Biochemist: A lone histidine sits among the glutamates of this site on a bacterial DUF2316 family protein.

The target is: MSLNKEQRRITAEELQAHFEASTLSVQMIAEKLNVTTEDVEKVLAMTAPLGIFSHQLQRFIHLVWDVRDVINDNIKGNGQTPEPYTYLKGEKEDYWFLR

The starting nanobody, numbered sequentially along its chain, is: QWQLVESGGGLVQAGGSLRLSCTASGRTLSSSLIGWYRQTAGNEREWVAFINRSGYKIYADSVKGRFTISRDNAKNTVYLQMNSLKPEDTAVYYCARFDFRYGRGGFKRYWGQGTPVTVSS

The two are predicted to dock like this:
């Protein structure tokens, strides 16, 4: 369900590199997803909330995919191809099935 | 060519302060996303903070309010000002940059050699 500590670190590095390659600001991502800038910052750092099975954790996991998709869409819209992620692959549904 | 060098580590009492520096030879840091990480023996590296090319800064919860990342373009240096240090901040501190590996998948990671910080109680 959740990534281990090393997998979260690698995912954060990849998200940050994709974010840097985009033309987005944290504010733009937050507005597009109707979340706070702090929420977006938590995703970029892969800082999950406490409690493995809380509603907060589930919302965070969904937000990770949403942030990835917003960034990747921006990169594609600029005529570039996003690099593949090591662990953040597939769709949100795949994780829920393994639960 | 692209090399990152950390400095400024040392031994300090709890409650004290240190300022770490990250420099690069042959390239400017002003156009770069730079991150600070730390690592204790037997553990994975832990992200601490980053600064992007526009100056946007993000901090790990464990250091927010105590650490400040900054960039001095004239000195081609990124700093990590560490205040109110605690024994749990004891680690080797690294600066890092990550670039895409266009046409090869993934991205390339540039790490410095690290600067040790010890915070005594």

Structural biologist: Every structure, gain, loss and neutral effect here is computed rather than measured. Each mutant is compared with the baseline, the best design so far. Residues are the binder's unless I assign them to the target.

Biochemist: Is S to D at position 31 with R to W at position 53 better, worse or the same?

Structural biologist: Far worse, by prediction. In CDR2, R53 forms a salt bridge and a hydrogen bond with target E20, which S31 only grazes. The mutant has no reliable pose. Removing a positive charge and adding a negative one near a glutamate could both hurt.

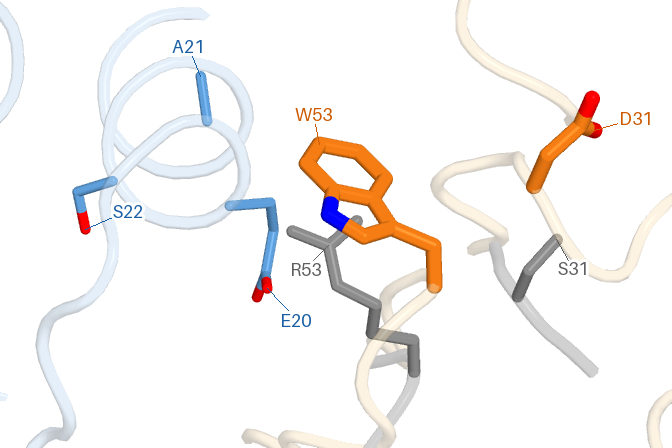
S to D at position 31 and R to W at position 53, old side chains gray and new orange, with target E20, A21 and S22 in blue. In every panel, a dashed line is a polar contact in that particular model; a bond that most other predictions lack is treated as absent in the text.

Biochemist: Does F to H at position 50 enhance binding?

Structural biologist: No, it reduces predicted binding. F50 in CDR2 rests against target Q16, and with histidine the placement becomes uncertain. A smaller, more polar ring may pack less well there.

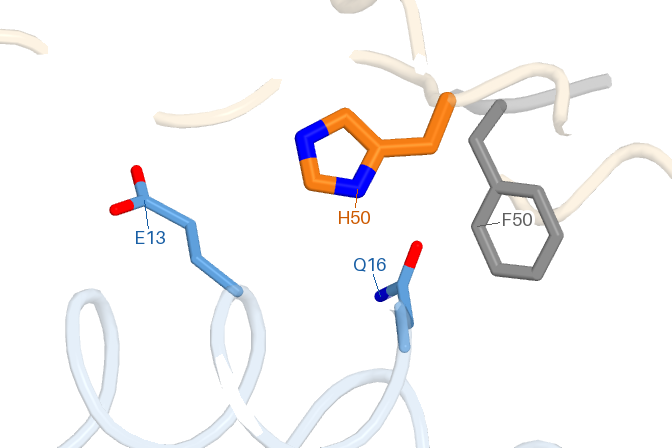
F to H at position 50, with target E13 and Q16.

Biochemist: Does that substitution plus Y to R at position 56 and I to Y at position 58 weaken or strengthen the grip?

Structural biologist: It greatly weakens the modelled grip. Y56 packs against target V26 and hydrogen-bonds to target E41, while I58 meets target E41 and L44. No dependable pose emerges, so I cannot divide the blame within CDR2.

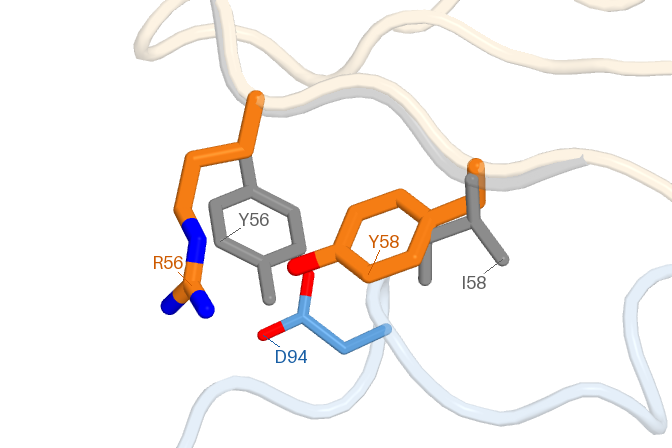
Y to R at position 56 and I to Y at position 58, with target D94 and the old binder overlaid on the new pose.

Biochemist: How do R to N at position 101, G to P at position 105 and F to Y at position 107 compare with the baseline?

Structural biologist: Far worse, as computed. In CDR3, R101 and G105 skim target E83, and F107 lies against target E13 and E14. The mutant's placement is unresolved. Proline may restrict the loop, but its effect is not isolated.

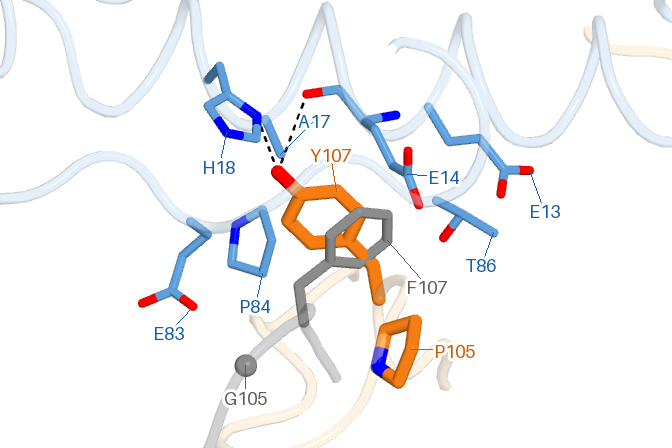
G to P at position 105 and F to Y at position 107, with target E13, E14 and E83.

Biochemist: Does R to G at position 104 enhance binding?

Structural biologist: Yes, predicted binding improves, and this becomes the baseline. The arginine has no lasting target contact, whereas glycine's backbone hydrogen-bonds to target E83. Its flexibility probably lets CDR3 turn toward that residue.

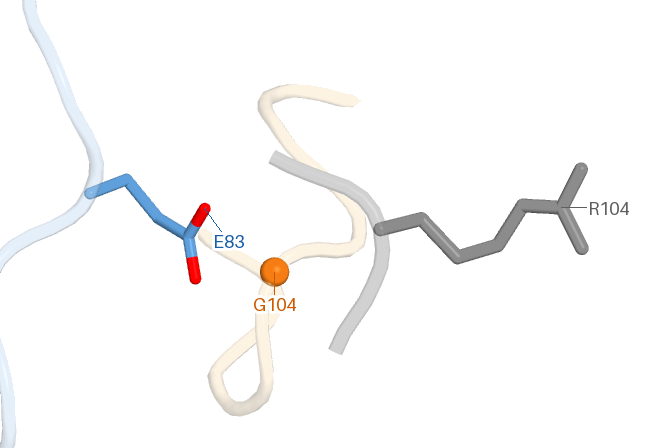
R to G at position 104, with target E83.

Biochemist: Does F to L at position 98 weaken or strengthen the grip?

Structural biologist: It weakens the predicted grip. Both side chains pack against target E13, and framework Y37 gains a hydrogen bond there. However, R109 loses its salt bridge to target E14 and approaches the like-charged target R9, which may explain the cost.

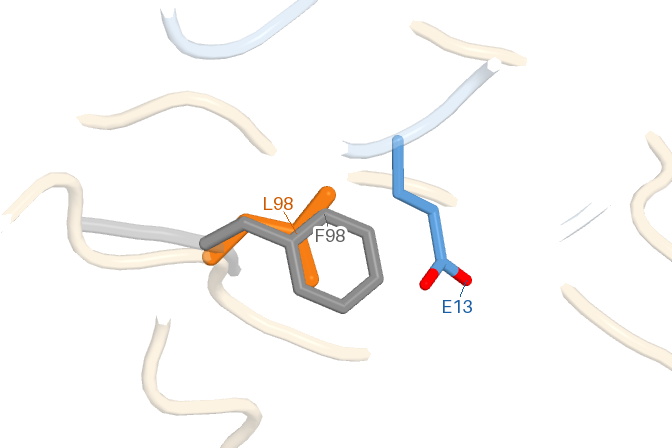
F to L at position 98, with target E13.

Biochemist: Is Y to K at position 102 better, worse or the same?

Structural biologist: About the same in the predictions, so tyrosine stays. It packs against target A21 and Q80, while lysine only brushes the latter. F100 gains contact with target I75 and I58 loses target L44, so the shifts may balance.

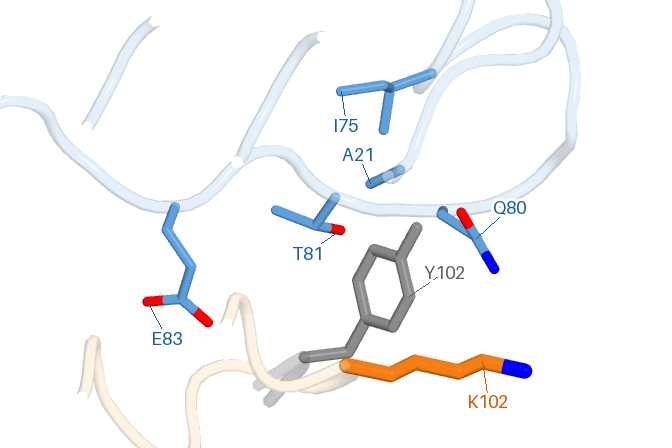
Y to K at position 102, with target A21, I75 and Q80.

Biochemist: Do N to Y at position 52 and F to H at position 107 enhance binding?

Structural biologist: No, expected binding falls sharply. N52 hardly reaches target F19 and E20, while F107 covers target E14, A17 and that histidine, H18. Without a trustworthy mutant pose, crowding and lost hydrophobic packing are only possibilities.

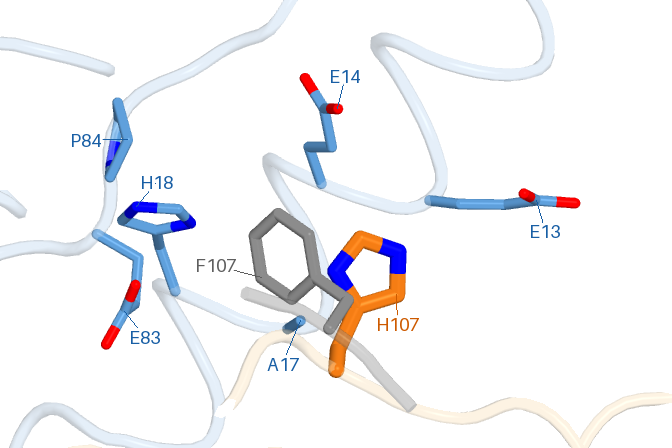
F to H at position 107, with target E14, A17 and H18.

Biochemist: Does F to R at position 107 alone loosen or tighten the grip?

Structural biologist: It loosens the computed grip greatly, leaving no convincing pose. Despite the acidic surroundings, the patch at target A17 and H18 seems to need nonpolar packing more than positive charge.

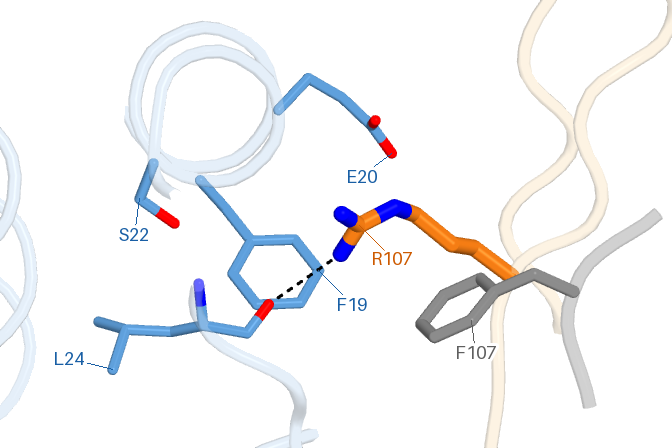
F to R at position 107, with target F19, E20, S22 and L24 and the old binder overlaid on the new pose.

Biochemist: Is R to G at position 53, with F to R at position 98 and R to L at position 101, better or worse?

Structural biologist: Far worse, by prediction, with no settled pose. Glycine cannot supply R53's salt bridge to target E20 or its hydrogen bonds to the backbone of target E20 and S22. Replacing F98 against target E13 could also matter, as could changing R101, though it scarcely meets the target.

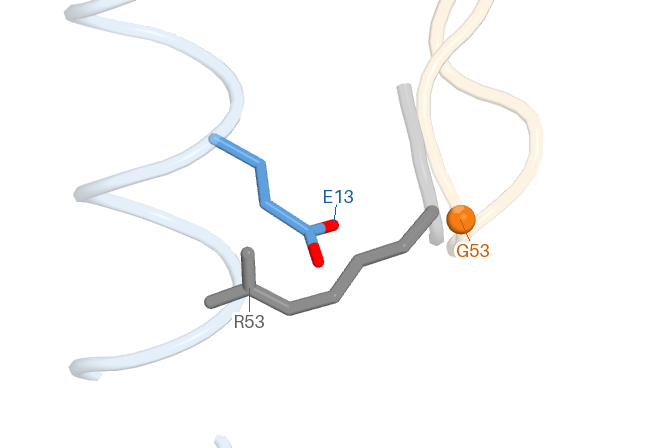
R to G at position 53, with target E13 and the old binder overlaid on the new pose.

Biochemist: Do Y to L at position 56 and F to Y at position 100 enhance binding?

Structural biologist: No, modelled binding drops. L56 packs against target F19 and V26 but loses the packing and hydrogen bond with target E41. Y100 keeps most of phenylalanine's contacts, losing target P82 and bonding to the backbone of target E83. Either loss might outweigh the gains.

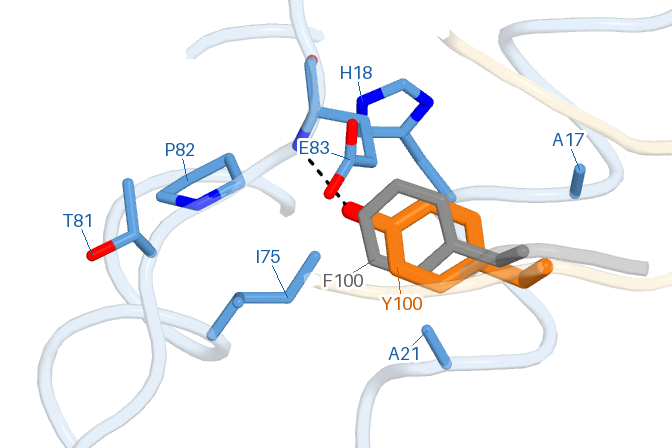
F to Y at position 100, with target A17, H18, A21, P82 and E83.

Biochemist: What do L to V at position 33, R to K at position 53 and G to R at position 104 do to the grip?

Structural biologist: They are predicted to weaken it. The shorter V33 in CDR1 loses target Q16. K53, although positive, loses the salt bridge to target E20 and the bonds to the backbone of target E20 and S22. R104 gives up the bond to target E83, reversing the earlier helpful substitution.

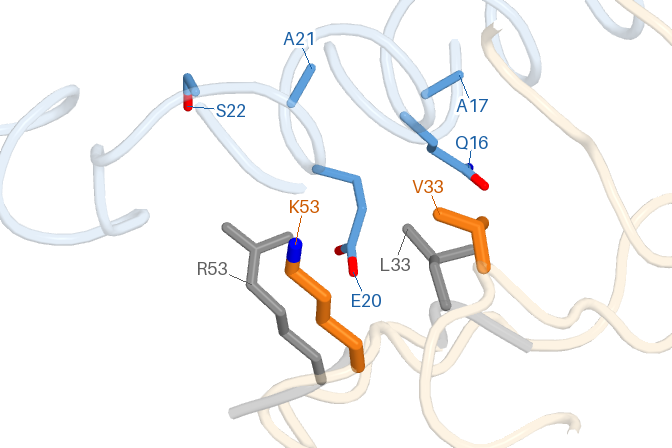
L to V at position 33 and R to K at position 53, with target Q16, E20 and S22.

Biochemist: Is N to Q at position 52, with R to E at position 101 and G to A at position 105, better, worse or the same?

Structural biologist: Worse, as modelled. Q52 now packs against target F19 and E20, but positions 101 and 105 lose their light touch on target E83, and F100 loses target P82. Added negative charge or reduced flexibility may disturb CDR3.

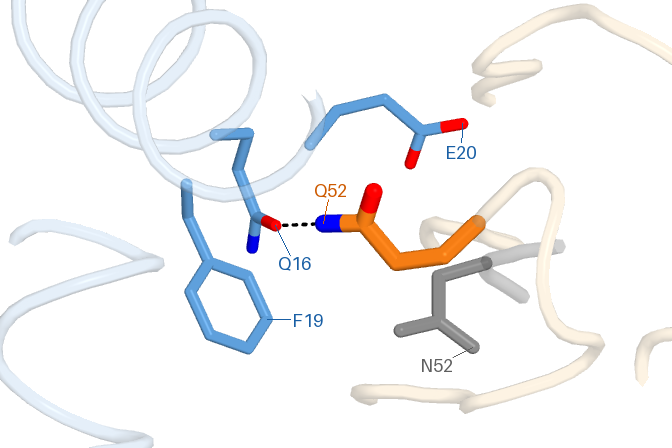
N to Q at position 52, with target Q16, F19 and E20.

Biochemist: Do S to T at position 54 and F to L at position 100 enhance binding?

Structural biologist: Yes, predicted binding improves, and both join the baseline. Neither residue at 54 makes steady target contact. L100 keeps target A17, H18, A21 and E83 but loses target P82. A backbone hydrogen bond to target E20 shifts from R53 to L33. These contacts do not clearly explain the gain.

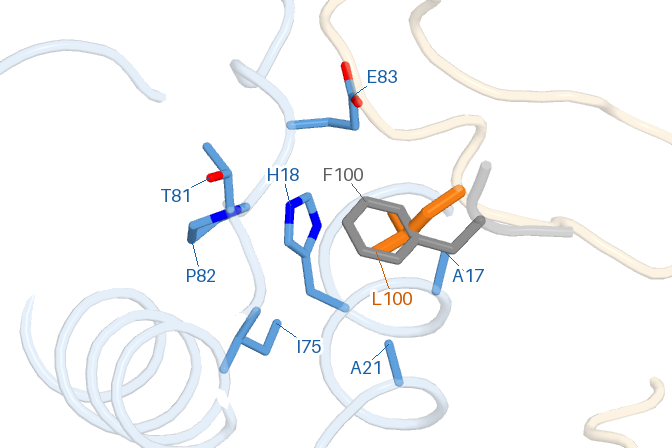
F to L at position 100, with target A17, H18, A21, P82 and E83.

Biochemist: Do Y to R at position 56 and G to F at position 104 weaken or strengthen the grip?

Structural biologist: They weaken the expected grip greatly, and no credible pose remains. Y56 bonds to target E41 and G104 to target E83. Arginine may fit poorly in place of the ring, and phenylalanine may hinder the loop's turn.

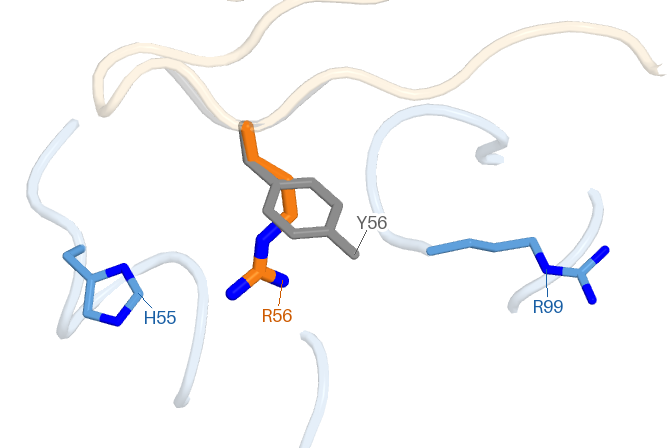
Y to R at position 56, with target H55 and R99 and the old binder overlaid on the new pose.

Biochemist: How does L to G at position 100 compare with the baseline?

Structural biologist: Far worse in prediction, with the placement uncertain. Glycine has no side chain to cover target A17, H18 and A21, suggesting that leucine serves as an anchor.

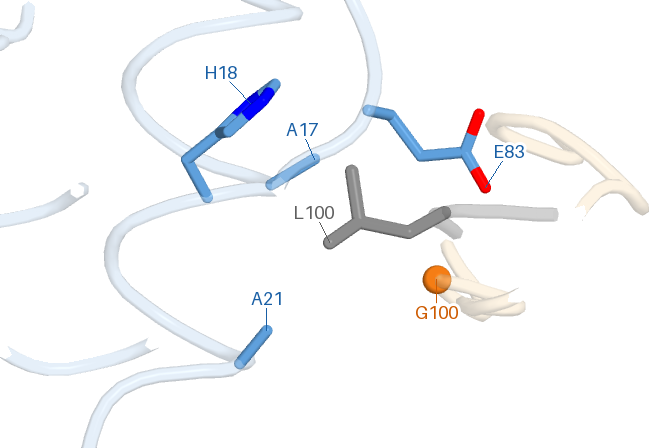
L to G at position 100, with target A17, H18, A21 and E83.

Biochemist: Do L to S at position 100 and Y to N at position 102 enhance binding?

Structural biologist: No, they reduce computed binding. S100 retains only target A17, and N102 trades packing against target Q80 for a glancing contact with target E83. These smaller, polar side chains probably cover too little surface.

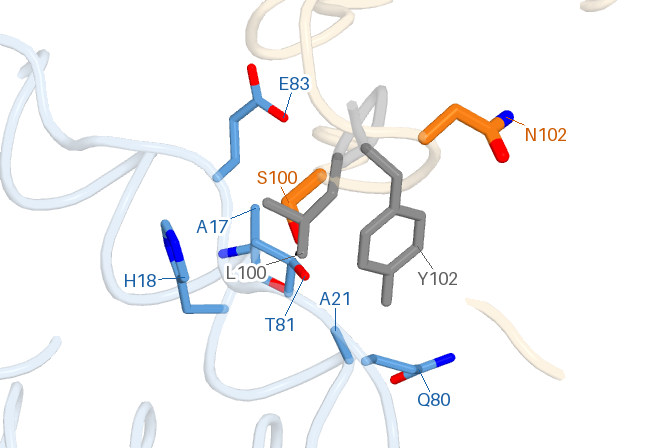
L to S at position 100 and Y to N at position 102, with target A17, H18, A21, Q80 and E83.

Biochemist: Do F to L at position 98, D to E at position 99 and F to I at position 107 weaken or strengthen the grip?

Structural biologist: They strengthen the predicted grip, and all three are kept. L98 still meets target E13, E99 loses aspartate's faint contact with target A17, and I107 retains target E14 and A17 while releasing target H18 and E83. Elsewhere, Y102 gains target I75 and T81, and I58 regains target L44, perhaps offsetting R109's lost salt bridge to target E14. L98 alone hurts an earlier baseline, so context seems to matter, and no single substitution earns the credit.

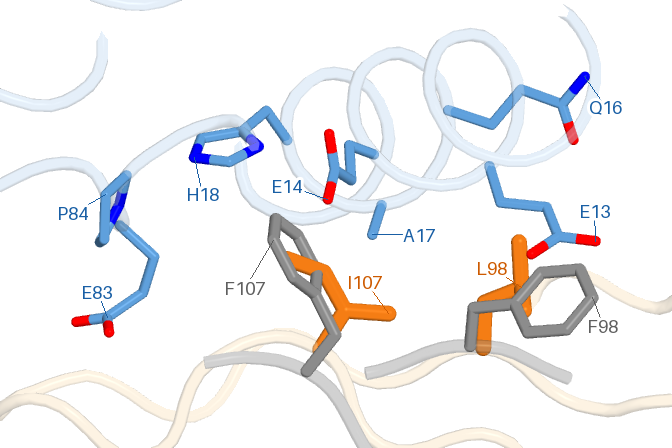
F to L at position 98 and F to I at position 107, with target E13, E14, A17 and H18.

Biochemist: Which design is best overall?

Structural biologist: The one carrying T54, L98, E99, L100, G104 and I107. It is predicted to be far better than the start, with moderate confidence in its interface.

Its sequence is: QWQLVESGGGLVQAGGSLRLSCTASGRTLSSSLIGWYRQTAGNEREWVAFINRTGYKIYADSVKGRFTISRDNAKNTVYLQMNSLKPEDTAVYYCARLELRYGGGGIKRYWGQGTPVTVSS

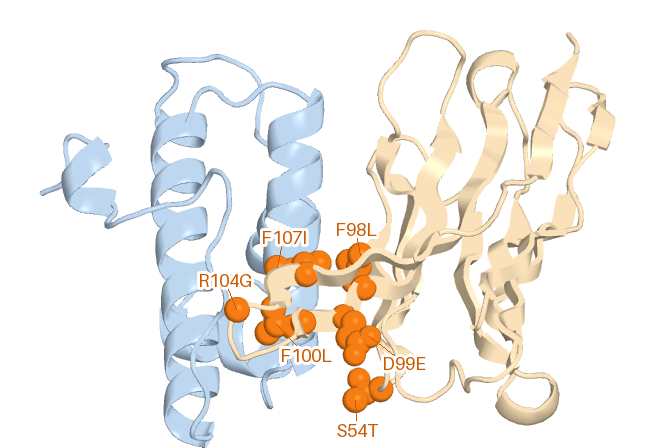
The whole final complex, target pale blue and binder pale orange, with side chains that differ from the start as orange spheres.

Biochemist: What does this target want from a binder?

Structural biologist: The predictions favor hydrophobic side chains at 98, 100 and 107 along the target helix from E13 to A21, and in combination they need not be aromatic. They favor L33 and F50 against target Q16, arginine at 53 for target E20, and Y56 and I58 around target E41. Glycines at 103 to 106 offer backbone hydrogen bonds to target E83, while D61 and R109 form salt bridges with target K42 and E13.

They argue against tiny residues at 100, histidine at 50, and arginine at 104 or 107. Even on this acidic site, positive charge appears useful only where it reaches a partner without displacing good packing.